The target was a bacterial DUF2442 domain-containing protein.

Target sequence: MSSLATNPDERVASVGFTEHDLVVGLMDGRRISVPLEWYPRLAHATPAQLRIWEISAGGYGIHWPELDENLSTEGLLRGAPAPAR

Starting nanobody (VHH), numbered sequentially along the chain: EVQLLESGGGEVQPGGSLRLSCAASGFTFSSLGMSWYRQAPGKQREWVSTITSDGRIVYAESVKGRFTISRDNAKNTLYLQMSSLRAEDTAVYYCAAREARDPGYVSFLPRAYDYWGQGTLVTVKP

Predicted structure:
């Protein structure tokens, strides 16, 4: 029995950070790594600020309340950087 | 090797409270990311809450506001304070742990955890 889903499921399964990237795992087993520099509010945040996040939109979003930043898994999969600051 | 042992389960009336404990041994407790999971009869194992090695706390929506996860690194013990218990909270509750290479990493998937306890049964009477 595979631990990977056989159907797409874009809800967030995991959240982590590297020195330069946000890494988001999805429930279907896909993993998306995006540069933090695409999201200036995340790129300029301290490591402590980056860790203060919550799941939003029924599992399809990540919200950083102290940074007023929201990312969707749809947007992460599409590769859409943050709009102009 | 990390060994985990849950305790504190039992029967409780709806609206009641229980405190679960998970005693850990065989590793540096403060370096572990830890979670509670539960499994009701006939259902898949469900993530309940995580506390990371650097103290970040996340809850499943179904328990937010009713359950409180905490850790006592001096006693090598993870806790789950459960309140306002409901019949749907009836399950075997499992403690799970992973070595935290990234202190802030959170995963809701059971396969992210290398160490598991045997479980403690919580029954909320109808």
């Amino acid at each position: 029995m595979s631990s990977l889903a056989t159907n797409p499921d874009e809800r967030v399964a995991s959240v982590g950070f590297t020195e330069h990237d946000l890494v988001v795992g999805l429930m279907d087993g896909r993993r998306i790594s995006v540069p933090l520099e695409w999201y200036p509010r995340l790129a300029h945040a301290t490591p402590a600020q980056l860790r203060i996040w919550e799941i939003s939109a029924g599992g399809y979003g990540i919200h950083w309340p102290e940074l007023d930043e929201n990312l969707s898994t749809e947007g992460l999969l599409r590769g859409a950087p943050a709009p102009a600051r | 090797e990390v060994q985990l042992l849950e305790s504190g389960g039992g029967e409780v009336q709806p609206g009641g409270s229980l405190r679960l404990s998970c005693a850990a041994s065989g590793f540096t407790f403060s370096s572990l990311g830890m979670s509670w999971y539960r499994q009701a009869p006939g259902k898949q194992r469900e993530w309940v809450s995580t506390i990371t090695s650097d103290g970040r706390i996340v809850y499943a929506e179904s328990v937010k506001g009713r359950f409180t996860i905490s850790r006592d690194n001096a006693k090598n013990t993870l806790y789950l304070q459960m309140s306002s218990l409901r019949a749907e909270d009836t399950a075997v509750y499992y403690c799970a742990a992973r070595e935290a290479r990234d202190p802030g990493y959170v995963s809701f998937l059971p396969r992210a955890y290398d160490y598991w306890g045997q479980g403690t049964l919580v029954t909320v009477k109808p």

All structures and binding outcomes here were predicted from modelled complexes, and none was measured.

## Design 1: S107->D

S107, in the binder's CDR3 loop, only grazed target A13 and S14. The S107->D variant, set against the parent sequence (the best design so far), was a weaker predicted binder and was dropped. It had no reliable modelled pose, so its new contacts were unknown. A carboxylate may have been costly beside residues that could not balance its charge.

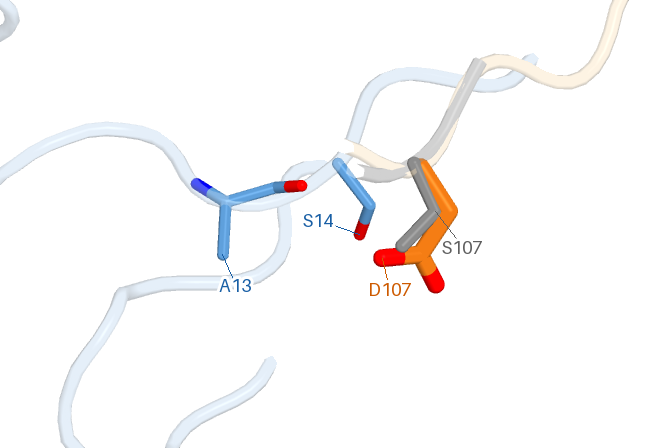
S107->D beside target A13 and S14, with the old side chain gray, the new one orange and target residues blue. Each close-up shows one of several predicted models, with close polar atoms joined by dashes; the text follows the consensus of the predictions, so the two can differ.

## Design 2: V106->T and L109->I

In CDR3, V106 hydrogen-bonded backbone to backbone with target V15 and rested against target W53, while L109 touched target A13. What V106->T and L109->I did was sharply reduce predicted binding. The complex could not be modelled with confidence. Threonine's polarity or isoleucine's branching may have disturbed nonpolar packing, but their effects could not be separated.

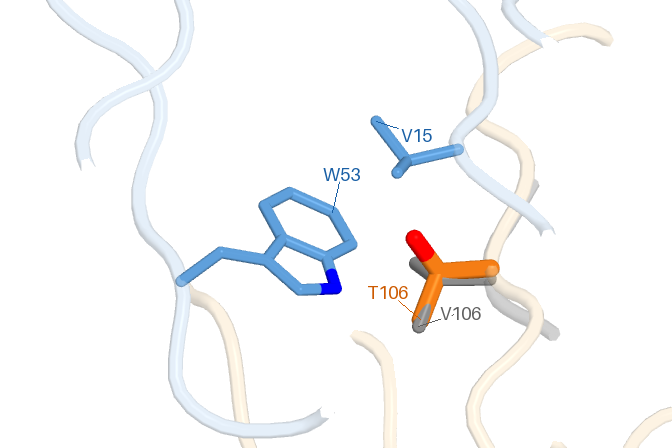
V106->T with target V15 and W53.

## Design 3: S107->R

S107->R put a long, positive side chain where serine had brushed target A13 and S14. Its predicted consequence for complex formation was a large loss. No dependable pose emerged. Since both charges had now fared poorly, the cost of stripping water from a charged group was a plausible cause.

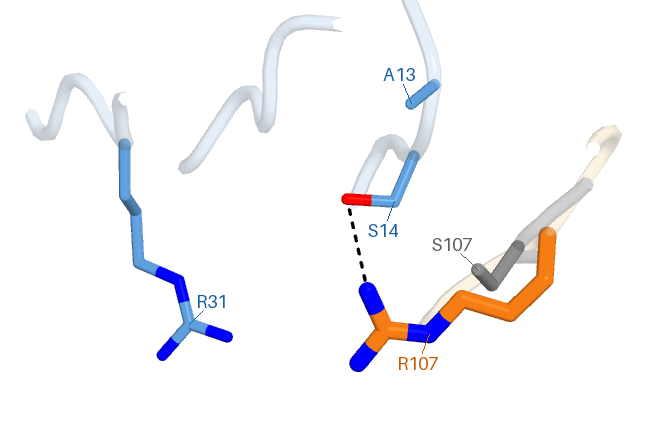
S107->R near target A13, S14 and R31.

## Design 4: Y105->K

Y105 of CDR3 lay against target S14. The Y105->K variant was predicted to bind far more weakly than the parent sequence. Its placement on the target was uncertain. A flexible, charged lysine probably could not replace the flat packing surface of a ring.

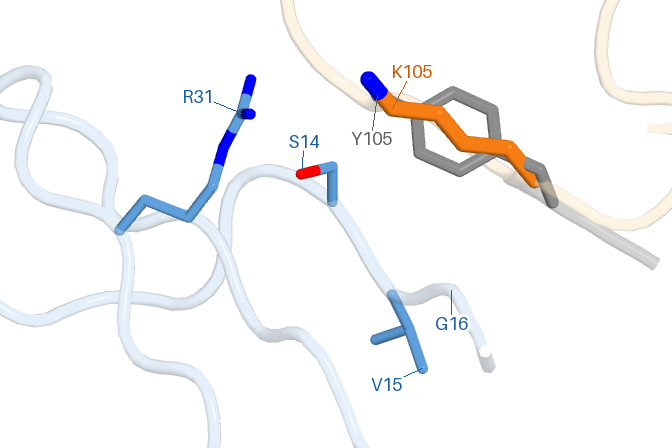
Y105->K with target S14, V15, G16 and R31.

## Design 5: Y105->L and F108->V

Y105 touched target S14, while F108, also in CDR3, nestled against target V12, A13 and I55 and shared a backbone hydrogen bond with A13. Together, Y105->L and F108->V greatly reduced computed binding. There was no trustworthy pose to inspect. Both smaller side chains may have left gaps, though neither could be blamed individually.

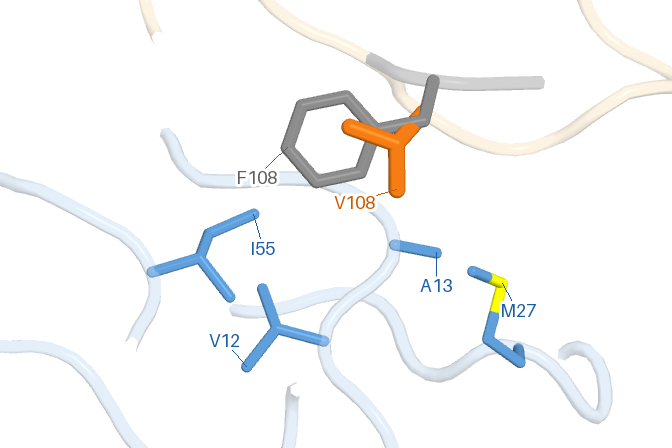
F108->V among target V12, A13, M27 and I55.

## Design 6: V106->F

V106->F enlarged the binder residue that met target W53 and paired with the backbone of target V15. The expected consequence for binding was a large loss. The variant found no convincing pose. A phenyl ring may have been too bulky to let the two backbones stay within hydrogen-bonding distance.

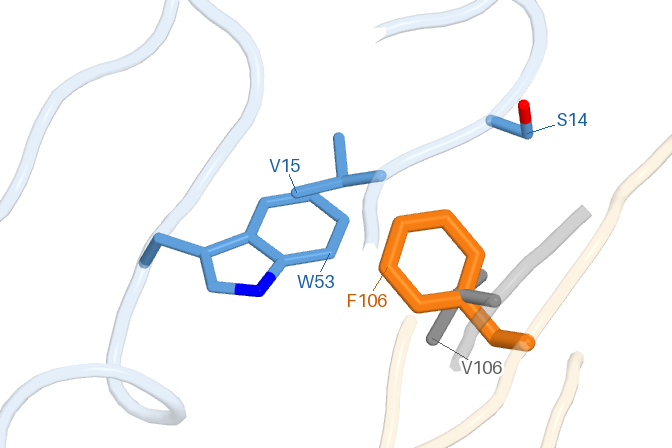
V106->F overlaid on the parent sequence's pose, with target S14, V15 and W53.

## Design 7: D102->Y

D102 of CDR3 made only glancing contact with target G16 and F17. Compared with the parent sequence, the D102->Y variant was a weaker predicted binder. Its pose was unresolved, and the faint original contacts did not explain the loss.

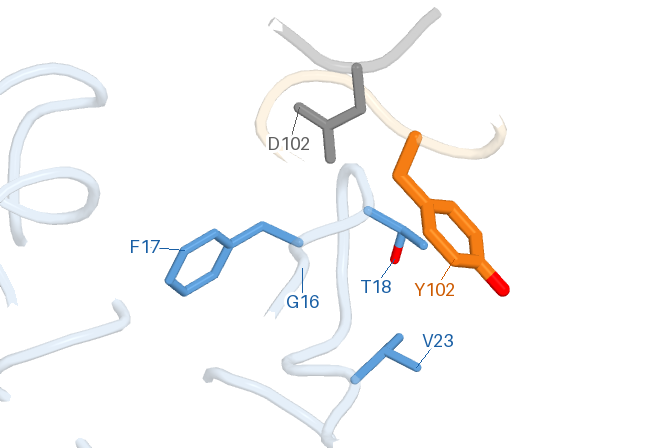
D102->Y near target G16, F17, T18 and V23.

## Design 8: Y105->I

Y105->I exchanged the ring lying on target S14 for a branched, nonpolar side chain. What this did was cut predicted binding severely. No reliable complex was obtained. Taken with the lysine result, this suggested that the position needed a ring's shape, and that being hydrophobic was not enough.

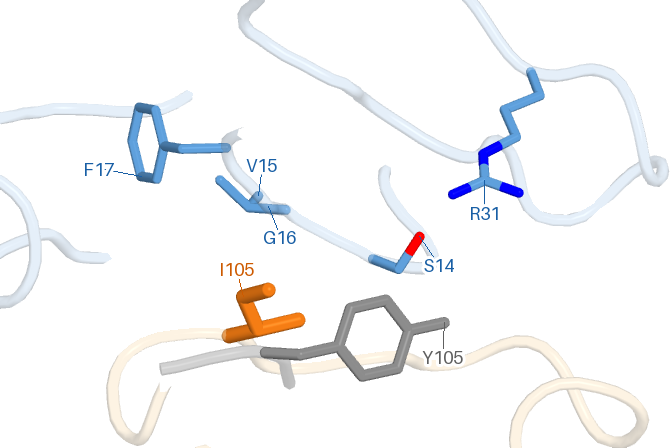
Y105->I alongside target S14 through F17 and R31.

## Design 9: G104->Y and V106->L

G104 of CDR3 skimmed target V15, while V106 bonded to that residue's backbone and leaned on target W53. For complex formation, G104->Y with V106->L meant a large predicted loss. The binder could not be placed with confidence. Losing glycine's backbone freedom or crowding position 106 could each have been responsible.

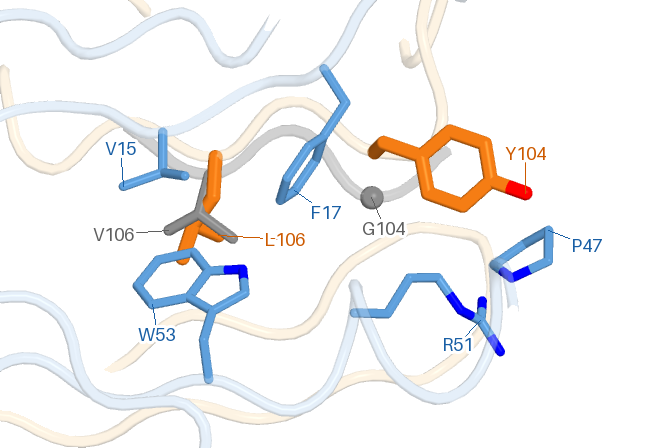
G104->Y and V106->L with target V15, F17, P47, R51 and W53.

## Design 10: Y105->F

Y105->F removed the hydroxyl from the binder ring that contacted target S14. The variant was predicted to bind about as well as the parent sequence, which remained the starting nanobody. F105 still lay against target S14, suggesting that the aromatic ring did the useful work and the hydroxyl added little.

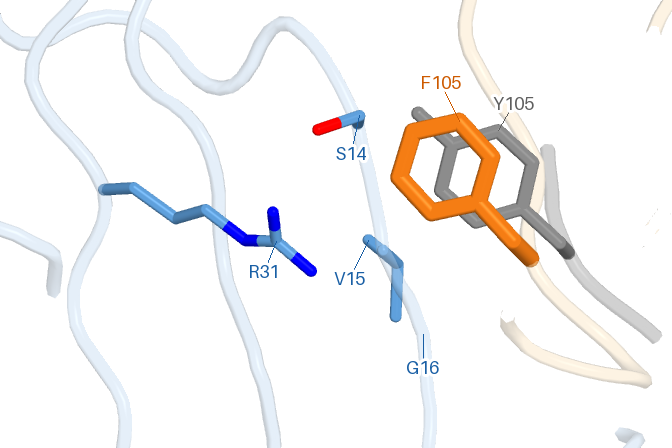
Y105->F with target S14, V15, G16 and R31.

## Design 11: D54->A

D54, in the binder's CDR2 loop, formed a salt bridge with target R51. The effect of D54->A was to lower predicted binding steeply. No credible pose remained. Alanine cannot pair with arginine's positive charge, so the change probably removed an anchor for CDR2.

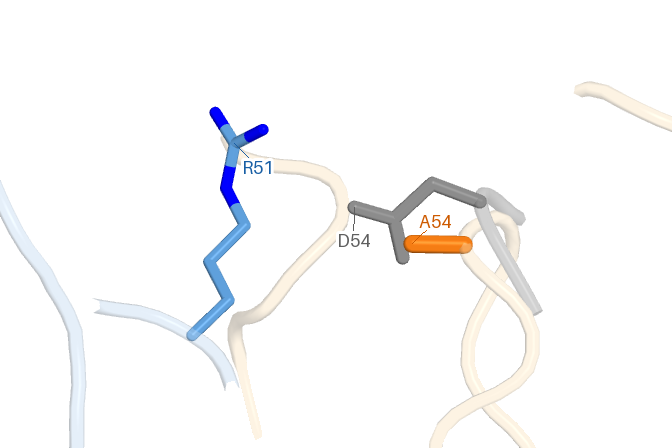
D54->A opposite target R51.

## Design 12: I57->T and F108->L

I57 of CDR2 had no consistent target contact, whereas F108 touched target V12, A13 and I55 and bonded to the A13 backbone. The predicted consequence of I57->T with F108->L was a gain in binding, and this design became the parent sequence.

T57 also lacked a lasting contact. L108 kept the backbone bond and packed against target A13 and M27. Elsewhere, binder framework residue E61 now touched target S56 and hydrogen-bonded to the backbone of target G58 and G59. The binder may have settled in a way that brought its framework closer, but neither change could be credited alone.

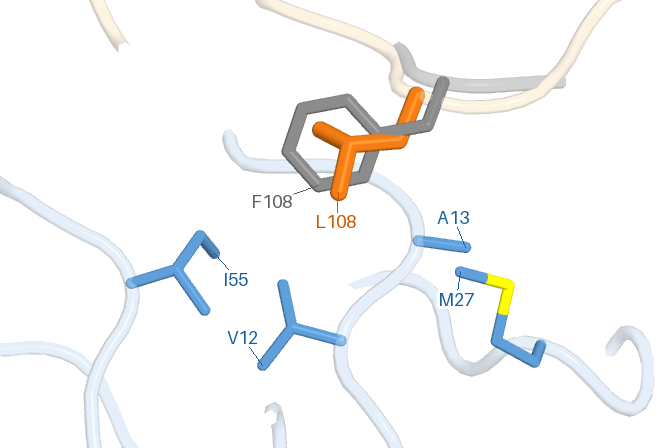
F108->L among target V12, A13, M27 and I55.

## Design 13: R56->E and L109->F

R56 of CDR2 lay along target R51 and I52 and hydrogen-bonded to the R51 backbone, while binder L109 touched target A13. Set against the new parent sequence, the variant with R56->E and L109->F was a far weaker predicted binder. Its geometry was uncertain. Glutamate may have suited the nearby backbone carbonyls poorly, or phenylalanine may have crowded target A13.

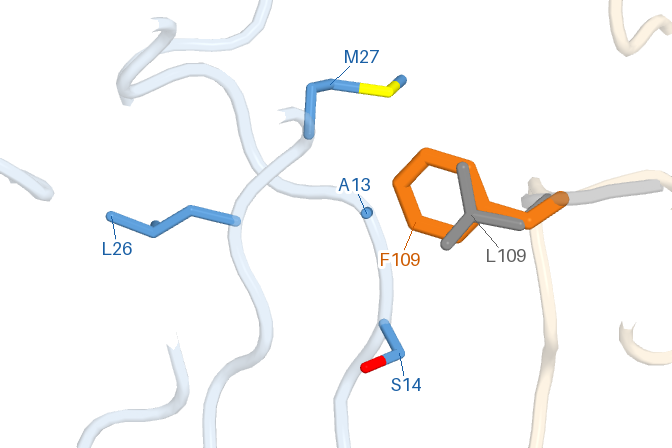
L109->F overlaid on the parent sequence's pose, with target A13, S14, L26 and M27.

## Design 14: S107->D

S107->D was tried again in the current parent sequence, where the serine still only brushed target A13 and S14. What it did here was strongly reduce modelled binding. D107 packed against target S14, but binder E61 lost its contact with target S56 and its hydrogen bond to target G59. Accommodating the charge may have shifted the binder enough to loosen the framework's hold.

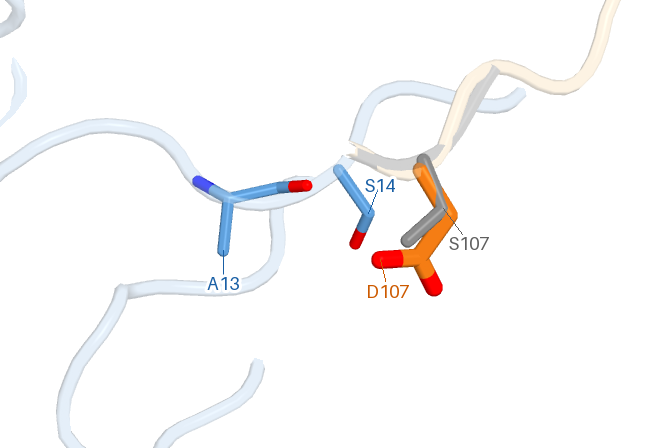
S107->D beside target A13 and S14.

## Design 15: R56->I

R56->I replaced the arginine that touched target R51 and I52 and bonded to the R51 backbone. The predicted result for complex formation was a gain, and the change joined the parent sequence.

I56 still packed against target R51, but the hydrogen bond and the I52 contact were gone, so contacts alone did not explain the gain. Removing a positive charge beside the target's arginine may have relieved repulsion, while isoleucine could still cover the nonpolar part of that side chain.

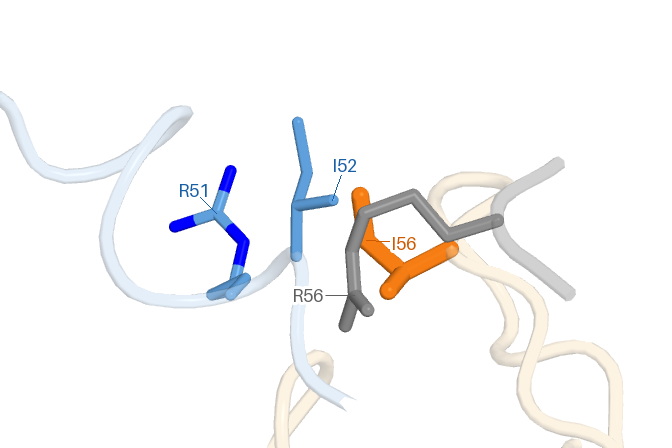
R56->I with target R51 and I52.

## Design 16: D54->R

D54->R reversed the charge of the binder residue salt-bridged to target R51. Against the parent sequence, this variant was a much weaker computed binder. It yielded no dependable pose. An attraction had presumably become a repulsion, which agreed with the alanine result in pointing to a need for negative charge.

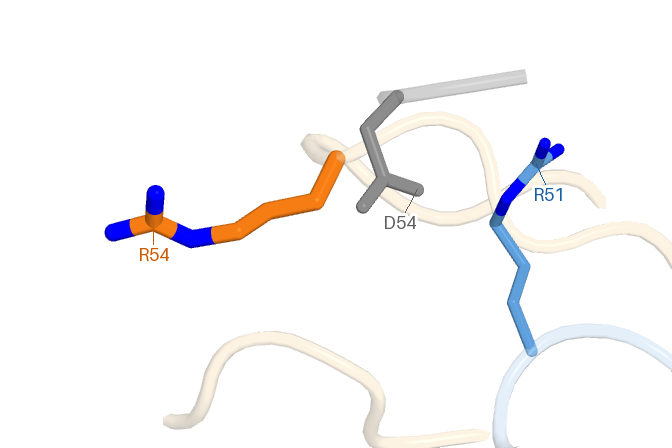
D54->R opposite target R51.

## Design 17: V106->L

V106->L, now on its own, lengthened the binder residue that touched target W53 and bonded to the backbone of target V15. Its effect was to weaken predicted binding drastically. The new contacts could not be established. Because leucine is also nonpolar, the likely problem was shape, with compact, beta-branched valine better suited to close backbone pairing.

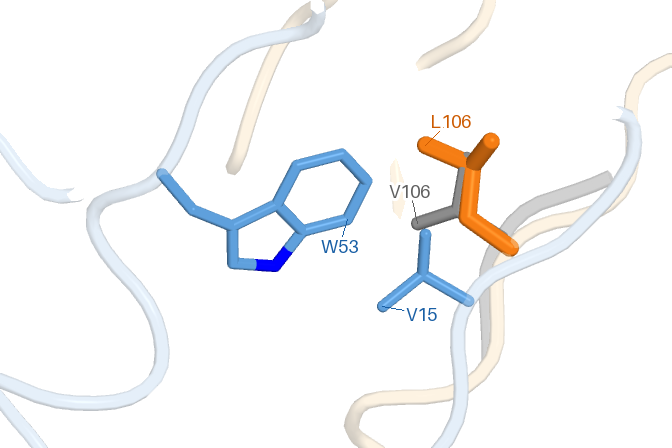
V106->L with target V15 and W53.

## Design 18: S107->Y

S107->Y placed a large, neutral ring where serine had lightly touched target A13 and S14. Its predicted consequence for binding was a gain, and it was carried into the parent sequence.

Y107 packed against target S14, while binder Y105 moved from S14 to target G16 and V23. Contact with target M27 passed from binder L108 to L109. The ring probably added packing surface without the cost of burying a charge, so bulk alone was unlikely to explain the earlier losses here.

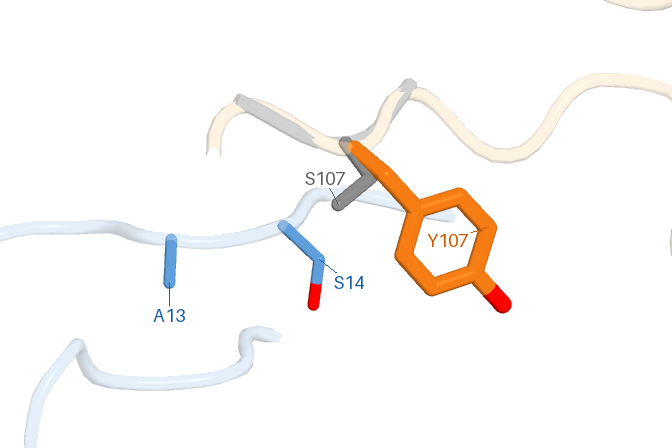
S107->Y beside target A13 and S14.

## Design 19: L109->W

Binder L109 now rested against target A13 and M27. The L109->W variant, set against the parent sequence, was a weaker predicted binder and was not kept. W109 retained those contacts and also reached target G29. The indole may have fitted awkwardly despite touching more of the target.

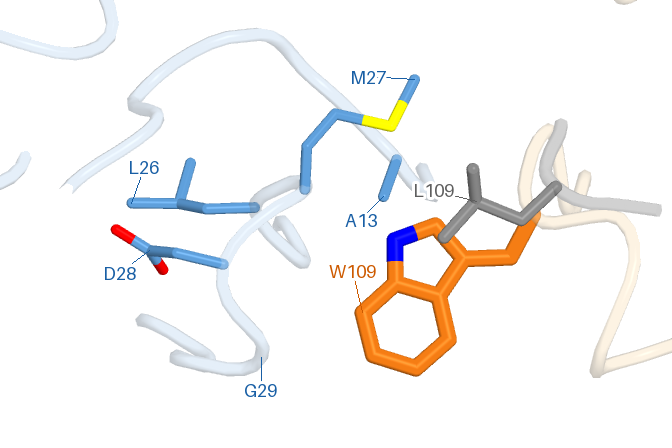
L109->W with target A13 and L26 through G29.

## The final design

Design 18 was the best overall, carrying R56->I, I57->T, S107->Y and F108->L. It was predicted to bind far better than the starting nanobody, and its interface was modelled with confidence.

Final sequence: EVQLLESGGGEVQPGGSLRLSCAASGFTFSSLGMSWYRQAPGKQREWVSTITSDGITVYAESVKGRFTISRDNAKNTLYLQMSSLRAEDTAVYYCAAREARDPGYVYLLPRAYDYWGQGTLVTVKP

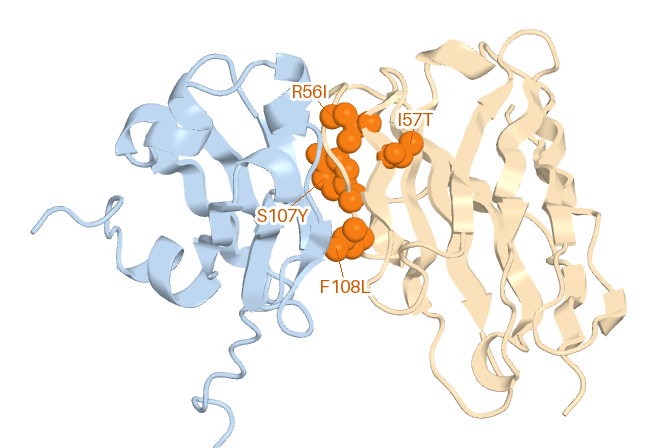
The whole final complex, with the target pale blue, the binder pale orange and side chains that differ from the start as orange spheres.

## What this target wants from a binder

The predictions favored a CDR3 that paired with the target's strand, through backbone hydrogen bonds from binder positions 106 and 108 to target V15 and A13. The preferred side chains were an aromatic ring at 105, valine at 106 against target W53, tyrosine at 107 against target S14, and leucine at 109 against target A13 and M27. Leucine at 108 covered target V12, A13 and I55 in the final model, although its benefit was never separated from that of I57->T.

In CDR2, the predictions favored aspartate at 54 and nonpolar isoleucine at 56, both facing target R51. In the final model, D54 met that residue through a backbone hydrogen bond rather than the earlier salt bridge. Other binder contacts went untested: V58 on target W53, framework E61 on target I55, S56 and the G58 backbone, and framework K64 in a salt bridge with target E54.

The predictions argued against removing or reversing the binder's charge at 54, placing tyrosine at 102, losing the ring at 105, enlarging 106, putting either charge at 107, and introducing tryptophan at 109.